# Tuning an antibody Fv against a bacterial DUF1905 protein

Target, a DUF1905 domain-containing protein: MNNKTYEFIAEIKKVPDIDGAYIEFPYDIKQEFGKGRVKVSATFNGESYNGSLVNMGLKNEDGSICYIIGIRKDIRQKINKQVGEKIKVTIKERE

Starting Fv: VH: QVQLQQSGAELARPGASVKLSCKATGYDFAAYKYQWVKQRPGQGMEWIGAIALFFETIRYTQKFKGKATLTADKSSSTAFMQLRSLASEDSAVYYCARAKPPFSPKYRFYWGQGTTLTVSS VL: QAVVTQESALTTSPGETVTLTCRSSTGAFTEGHSVNWVQEKPDHLFTGLIGGRSNKAPGVPARFSGSLIGDKAALTITGAQTEDEAIYFCALSYKGLEVFGGGTKLTVL

Predicted structure:
Amino acid sequence: MNNKTYEFIAEIKKVPDIDGAYIEFPYDIKQEFGKGRVKVSATFNGESYNGSLVNMGLKNEDGSICYIIGIRKDIRQKINKQVGEKIKVTIKERE
Amino acid sequence: QVQLQQSGAELARPGASVKLSCKATGYDFAAYKYQWVKQRPGQGMEWIGAIALFFETIRYTQKFKGKATLTADKSSSTAFMQLRSLASEDSAVYYCARAKPPFSPKYRFYWGQGTTLTVSS
Amino acid sequence: QAVVTQESALTTSPGETVTLTCRSSTGAFTEGHSVNWVQEKPDHLFTGLIGGRSNKAPGVPARFSGSLIGDKAALTITGAQTEDEAIYFCALSYKGLEVFGGGTKLTVL
């Protein structure tokens, strides 16, 4: 289990065709965690969320997998941020 | 190899409810969207709805709102559809199908074998 | 809600090129639309062929191709074979909802 805490600024992006939003994880989770799917404890502007980093088919410009985590509508409302805005994200692996 | 194994044939009385299952094997269950389709002879194919587990969203065609309820159980890798207030027009074969993740918008090619529901008066 | 129209039946011969069409009542397809092509063979055997705009599923023979132009999606079989005899459905996806066409029965004589 990786004990690192990852901090970064990211834009809230809209999921195509559904009422959902996501955050891109700027690292390769196979390199960082040795897994293709990782359970995480996240914060979005300090608001806690337990989710997962997953491959949902998104690619970086270089063709590598862009891993994502969802950000629920109720969380977006609590932090008063919407799609297109930037937030501070923290990520840590959980059980 | 991805497989979708659906529950067996159902015989039900009018007014009853039934819960159909669709067990996924061989891949990450929670990353996908699961769709349900109704097929009756001479009626073609009707899309009922879909459940997208990762984003926790559910969509229904208007006709099936109030008739169908989609759920999923991650621990058993199983998607479910409950049909309520059964009537003769609910007699059909019901299919589940796995859709690609949202950012792979290209196709859907894994289908369950179908579950036959017969509603007898 | 969109009405999706397909030819009810088409007949072709082995080696011929045949095109199946799928048309939406709502007009031209936009970036938010996708069309899936599904083959149904006897005993309710469904195989996804084409999705999105023109992407083939893994293992789909090279003779199958898809296009999506204007209000029309097309499935083309270049050099039809007898095993291609089947019912072909298109499904139009838009804003997270799908509508099936009535299906085209393809006969290969």
């Amino acid at each position: 289990m990786n004990n690192k805490t990852y901090e970064f600024i990211a834009e809230i992006k809209k999921v195509p065709d559904i009422d959902g939003a996501y955050i891109e994880f700027p690292y390769d989770i196979k390199q960082e965690f040795g897994k293709g799917r990782v359970k995480v404890s996240a914060t979005f502007n300090g608001e806690s969320y337990n989710g997962s980093l997953v491959n949902m088919g998104l690619k970086n410009e270089d063709g590598s997998i862009c891993y994502i985590i969802g950000i629920r509508k109720d969380i977006r409302q609590k932090i008063n941020k919407q799609v297109g805005e930037k937030i501070k994200v923290t990520i840590k692996e959980r059980e | 190899q991805v497989q979708l194994q659906q529950s067996g044939a159902e015989l039900a009385r009018p007014g009853a409810s039934v819960k159909l299952s669709c067990k996924a094997t061989g891949y990450d269950f929670a990353a996908y969207k699961y769709q349900w389709v109704k097929q009756r002879p001479g009626q073609g194919m009707e899309w009922i709805g879909a459940i997208a587990l990762f984003f926790e969203t559910i969509r229904y065609t208007q006709k099936f709102k109030g008739k169908a309820t989609l759920t999923a159980d991650k621990s058993s890798s199983t998607a479910f559809m409950q049909l309520r207030s059964l009537a003769s027009e609910d007699s059909a074969v019901y299919y589940c199908a796995r859709a690609k993740p949202p950012f792979s918008p290209k196709y859907r090619f894994y289908w369950g074998q179908g579950t036959t529901l017969t509603v007898s008066s | 809600q969109a009405v999706v129209t397909q030819e009810s039946a088409l007949t072709t011969s082995p080696g011929e090129t045949v095109t199946l069409t799928c048309r939406s009542s709502t007009g031209a397809f936009t970036e938010g639309h996708s069309v899936n092509w599904v083959q149904e063979k006897p005993d309710h055997l469904f195989t996804g062929l084409i999705g999105g705009r023109s992407n083939k599923a893994p293992g789909v023979p090279a003779r199958f191709s898809g296009s999506l132009i204007g209000d029309k999606a097309a499935l083309t079989i270049t050099g039809a074979q007898t095993e291609d005899e089947a019912i072909y459905f298109c499904a139009l996806s838009y804003k997270g909802l799908e509508v099936f066409g009535g299906g085209t029965k393809l006969t290969v004589l």

The site comprised the target's V15–G20 and N55–L58 loops, loop residues R37 and R72, and strand residues K14, A21, Y22, S52, V54 and I68–G70. Antibody residues carry VH or VL, and numbering is sequential along each chain. All structures and binding verdicts here came from computation, with nothing measured. Each trial was built on and compared with the template, the best design up to that point.

## Trial 1: VH F54->Y

VH F54->Y in CDR-H2 was predicted to be helpful, and became the template. The starting Fv had no reliable pose. Now the tyrosine packed against target V54, M56 and G70 and hydrogen-bonded to the backbone of S52 and G70. Its added hydroxyl plausibly anchored the ring.

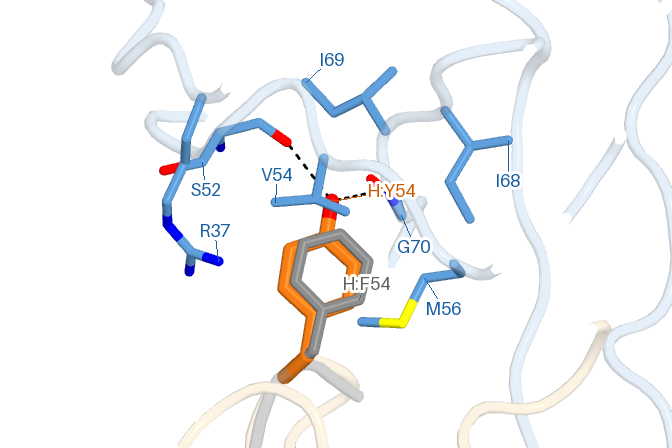
VH F54->Y near target S52, V54, M56 and G70, with the old side chain gray, the new one orange and target residues blue. These views use one predicted model apiece and draw its polar contacts as dashes; the text counts only contacts that most of the models share.

## Trial 2: VH D28->Q and A31->S

With VH D28->Q and A31->S in CDR-H1, the modelled interaction got much weaker, leaving no credible pose. VH D28 had formed a salt bridge with target R37, while VH A31 grazed M56. Losing the charge may have mattered, but neither swap was tried alone.

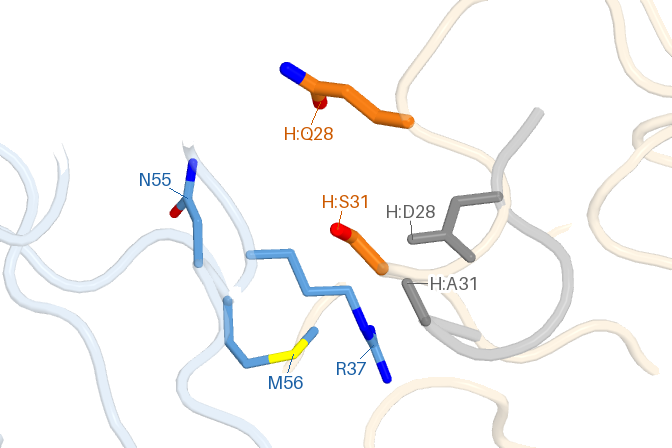
VH D28->Q and A31->S near target R37 and M56.

## Trial 3: VH K33->W and R59->M

Pairing VH K33->W (CDR-H1) with R59->M (CDR-H2) was predicted to be harmful. The lysine had only brushed target D17, and the arginine had no consistent partner, yet the pose became uncertain. Removing two positive charges from a binder facing an acidic loop was one possible cause, and tryptophan's bulk another.

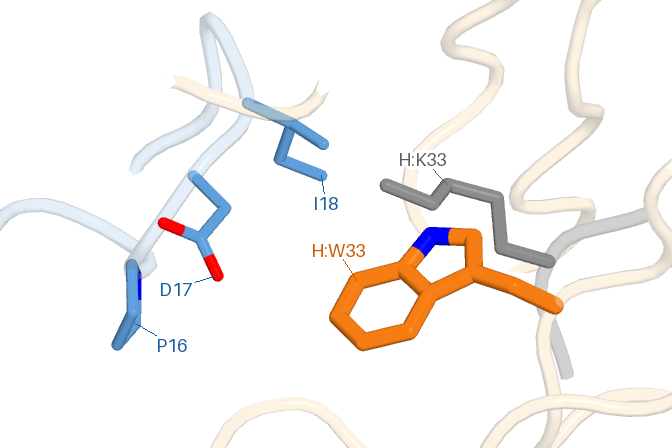
VH K33->W beside target P16, D17 and I18.

## Trial 4: VH E56->D and F103->L

The modelled interaction weakened sharply with VH E56->D (CDR-H2) and F103->L (CDR-H3), and no dependable pose emerged. VH E56 had lacked a lasting contact. VH F103 had packed against target P16, Y22, M56, G57 and L58, with a backbone-to-backbone hydrogen bond to M56. This trial alone could not apportion blame.

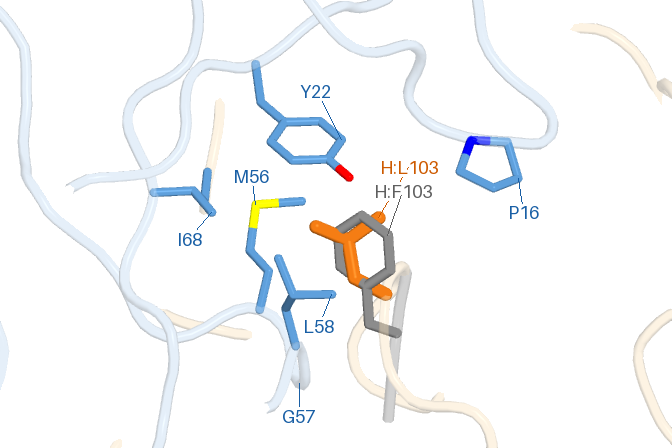
VH F103->L among target P16, Y22, M56, G57 and L58.

## Trial 5: VL G96->N

VL G96->N in CDR-L3 was predicted to be very harmful. The glycine had scarcely reached target D17, so lost contacts hardly explained why the Fv no longer docked convincingly. Asparagine's short, polar side chain may have been a poor match here.

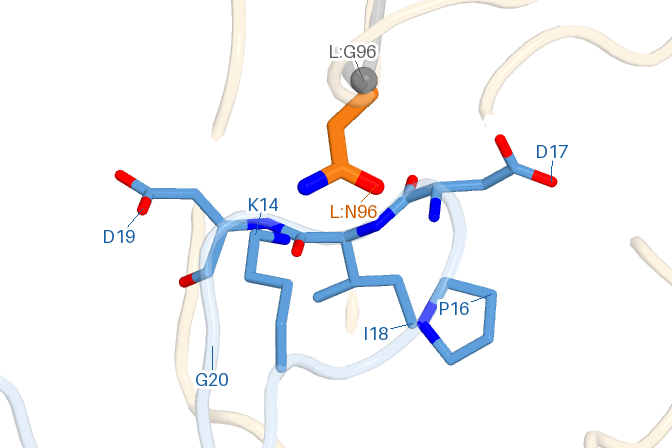
VL G96->N, overlaid on the template's pose, near target K14, D17, I18 and D19.

## Trial 6: VH Y54->S

VH Y54->S made the modelled interaction far weaker, with no trustworthy pose. Serine kept a hydroxyl but lacked the ring that had covered target V54 and M56. It was probably also too short to reach the backbone of S52 and G70.

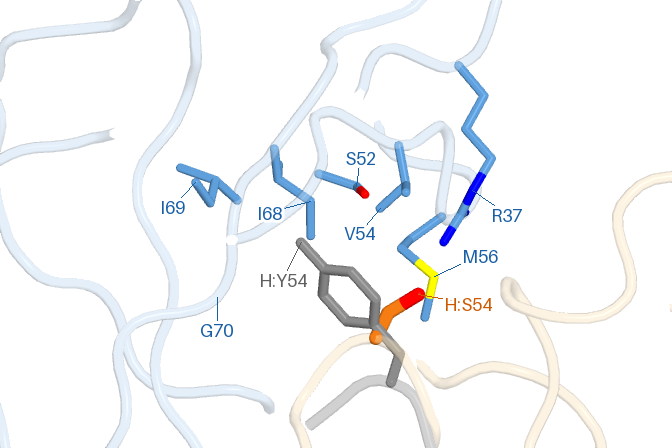
VH Y54->S near target S52, V54, M56 and G70.

## Trial 7: VH T57->S and F103->H

Together, VH T57->S (CDR-H2) and F103->H were predicted to do severe harm. The pose could no longer be trusted. Serine lacked the methyl of the threonine that had rested on target D19, and histidine brought polarity to a position facing greasy M56 and L58. Either could have contributed.

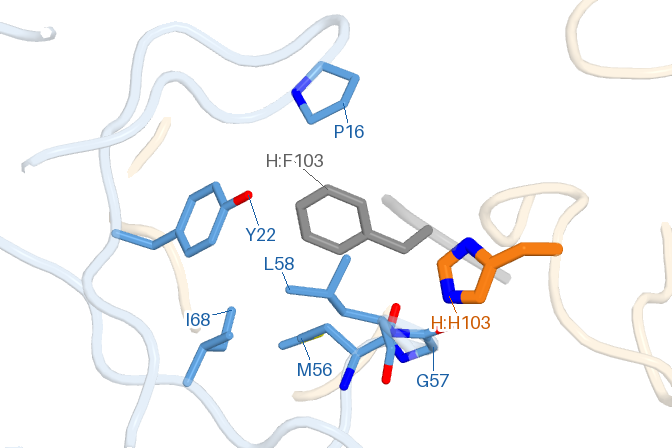
VH F103->H, overlaid on the template's pose, among target Y22, M56 and L58.

## Trial 8: VH A52->G

VH A52->G in CDR-H2 was predicted to be harmless. Alanine's faint touch on target I18 disappeared, suggesting that this methyl contributed little. With nothing gained, the template kept alanine.

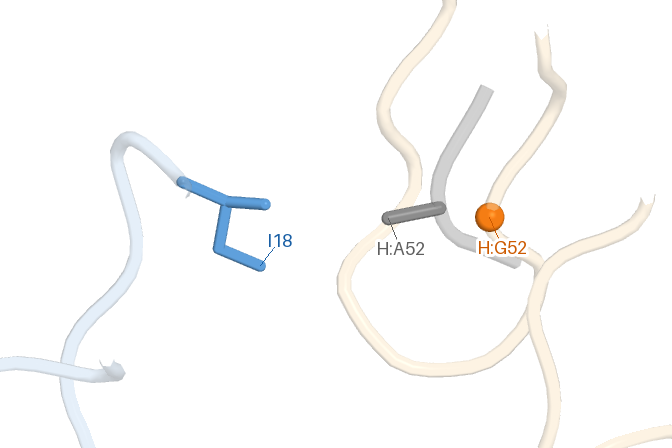
VH A52->G beside target I18.

## Trial 9: VH F103->L

On its own, VH F103->L left the modelled interaction about level and was not adopted. Leucine kept target Y22, M56, L58 and the backbone bond, trading P16 and G57 for V15 and I68. VH S104 gained G57 and a backbone bond to M56, VH Y54 reached I68, and VH P102 lost V15.

Aromaticity thus seemed dispensable here, which pointed to VH E56->D, alone or in combination, as the problem in trial 4.

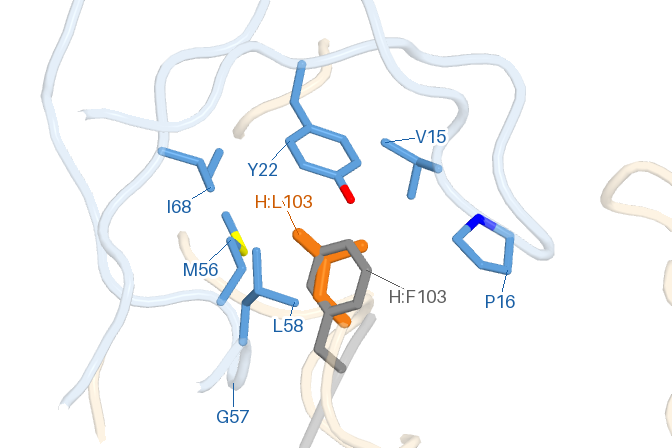
VH F103->L among target V15, Y22, M56, L58 and I68.

## Trial 10: VH A31->Y and E56->Y

A large drop in predicted binding followed VH A31->Y and E56->Y. The alanine had barely met target M56 and the glutamate had no regular partner, so the contacts did not explain the loss of a clear pose. Two large rings may have crowded the loops.

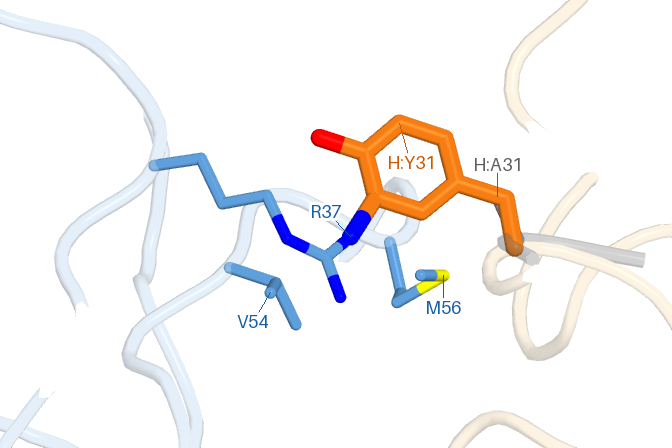
VH A31->Y near target R37, V54 and M56.

## Trial 11: VH F55->I

VH F55->I in CDR-H2 was predicted to be strongly harmful. Phenylalanine had lain against target V15 and I18, whereas the variant found no convincing pose. Isoleucine is also hydrophobic, so the flat ring's shape or reach probably mattered.

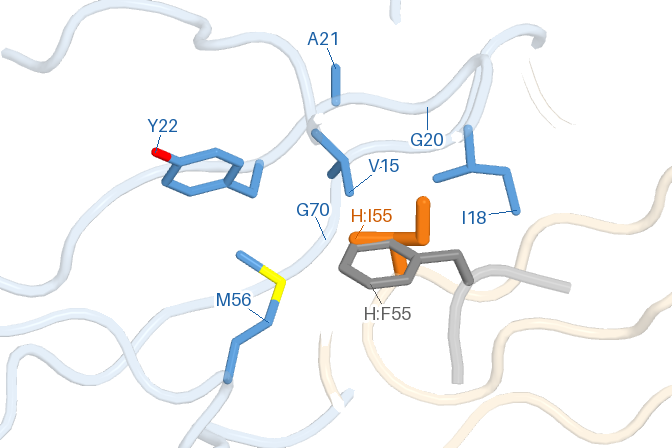
VH F55->I near target V15, I18 and M56.

## Trial 12: VH Y54->R and T57->Q

Under VH Y54->R and T57->Q, the modelled interaction became much weaker and the placement doubtful. A flexible cation replaced the tyrosine that had packed on target V54 and M56, while a longer amide replaced the threonine against D19. Losing the tyrosine was a likely factor, given trial 6, though the swaps were not separated.

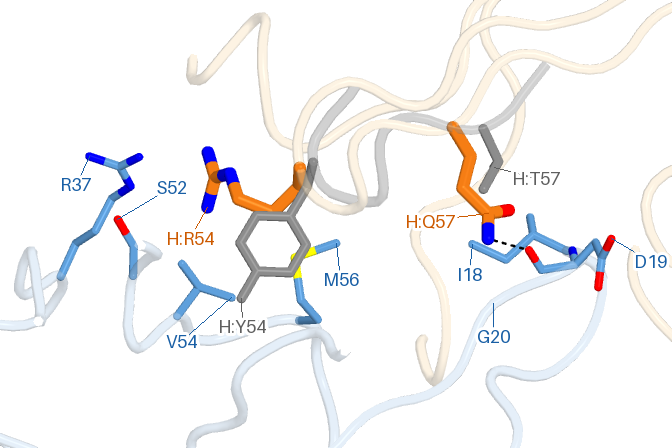
VH Y54->R and T57->Q near target D19, S52, V54 and M56.

## Trial 13: VH P101->I

The prediction for VH P101->I in CDR-H3 was harmless, and proline stayed in the template. Both residues packed on target M56, suggesting that either nonpolar side chain served. A new backbone hydrogen bond between VL G96 and target D17 brought no evident benefit.

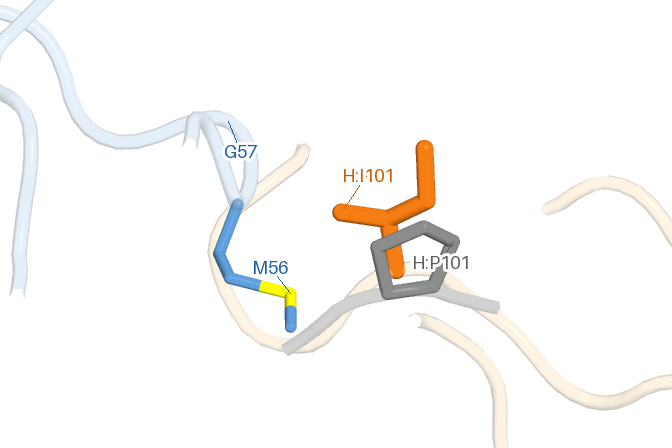
VH P101->I beside target M56 and G57.

## Trial 14: VL G96->Y

VL G96->Y strengthened the modelled interaction and was carried forward. Where glycine had only skimmed target D17, tyrosine packed along D17, I18 and D19 and hydrogen-bonded to K14. VH R59 also gained packing and a salt bridge with D19. Unlike asparagine in trial 5, tyrosine offered a broad face and a distant hydroxyl, apparently a better fit for this loop.

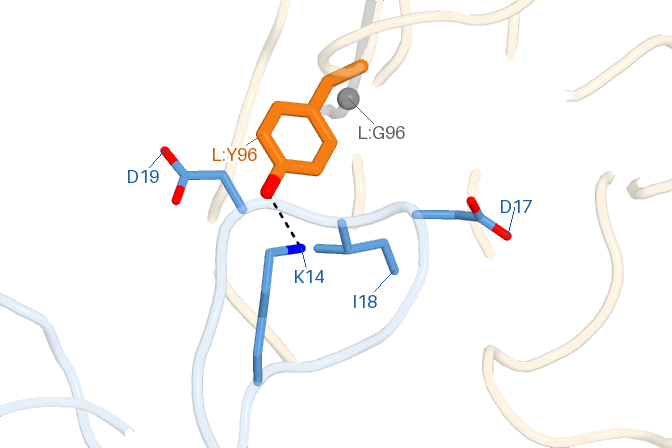
VL G96->Y near target K14, D17, I18 and D19.

## Trial 15: VH T57->D and F103->L

Combining VH T57->D with F103->L was predicted to be very helpful, and both entered the template. Threonine had packed only on target D19. Aspartate touched I18 too and hydrogen-bonded to the D19 backbone, perhaps outweighing the nearby like charge. Leucine repeated its trial 9 contacts.

VH K33 gained target I18 and VH F55 gained M56, while VH framework K74 came near the like-charged R37. VH R59 lost its packing on D19 but kept the salt bridge, and VH P102 lost V15. Leucine's earlier neutrality hinted that aspartate drove the gain, but aspartate was never tried alone.

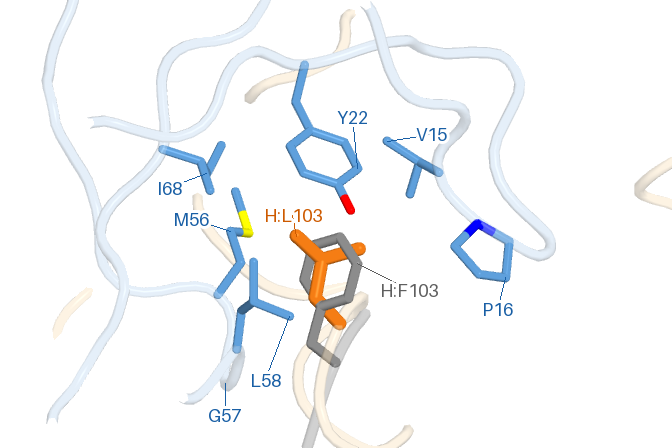
VH F103->L among target V15, Y22, M56, L58 and I68.

## Trial 16: VH L103->N

With VH L103->N, the modelled interaction got far weaker and no reliable pose remained, so leucine stayed. It had nestled among target V15, Y22, M56, L58 and I68. Asparagine is similar in size, so its polarity probably suited this hydrophobic patch poorly.

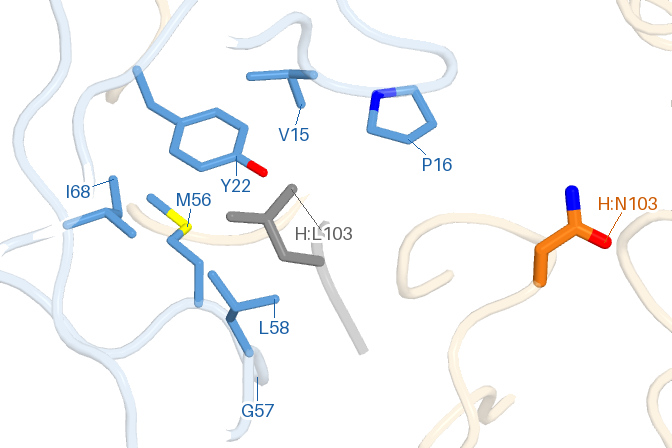
VH L103->N, overlaid on the template's pose, among target V15, Y22, M56, L58 and I68.

## What the target wanted

The best design came from trial 15 and carried VH F54->Y, T57->D and F103->L plus VL G96->Y. It had a confidently modelled interface and far stronger predicted binding than the start.

Final Fv: VH: QVQLQQSGAELARPGASVKLSCKATGYDFAAYKYQWVKQRPGQGMEWIGAIALYFEDIRYTQKFKGKATLTADKSSSTAFMQLRSLASEDSAVYYCARAKPPLSPKYRFYWGQGTTLTVSS VL: QAVVTQESALTTSPGETVTLTCRSSTGAFTEGHSVNWVQEKPDHLFTGLIGGRSNKAPGVPARFSGSLIGDKAALTITGAQTEDEAIYFCALSYKYLEVFGGGTKLTVL

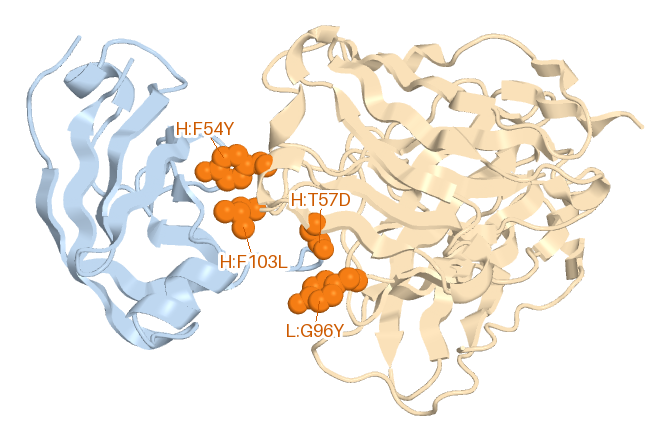
The final complex, with the target pale blue, the binder pale orange and side chains that differ from the start as orange spheres.

The predictions favored surrounding target M56 with hydrophobic side chains, backed by main-chain hydrogen bonds from VH L103 and S104. They preferred tyrosine at VH 54, which combined packing with backbone hydrogen bonds, phenylalanine at VH 55 against V15 and I18, and leucine or phenylalanine at VH 103.

Along target D17–D19, they favored tyrosine at VL 96 and aspartate at VH 57, the latter seen only alongside VH L103. VH K33 bonded to the D17 backbone, and VH R59 paired with D19.

VH A52 and P101 each tolerated the one swap tried. The predictions argued against serine at VH 54, isoleucine at VH 55, and asparagine at VH 103 or VL 96. They also suggested caution at VH E56, where both paired trials fared badly despite its lack of a steady contact.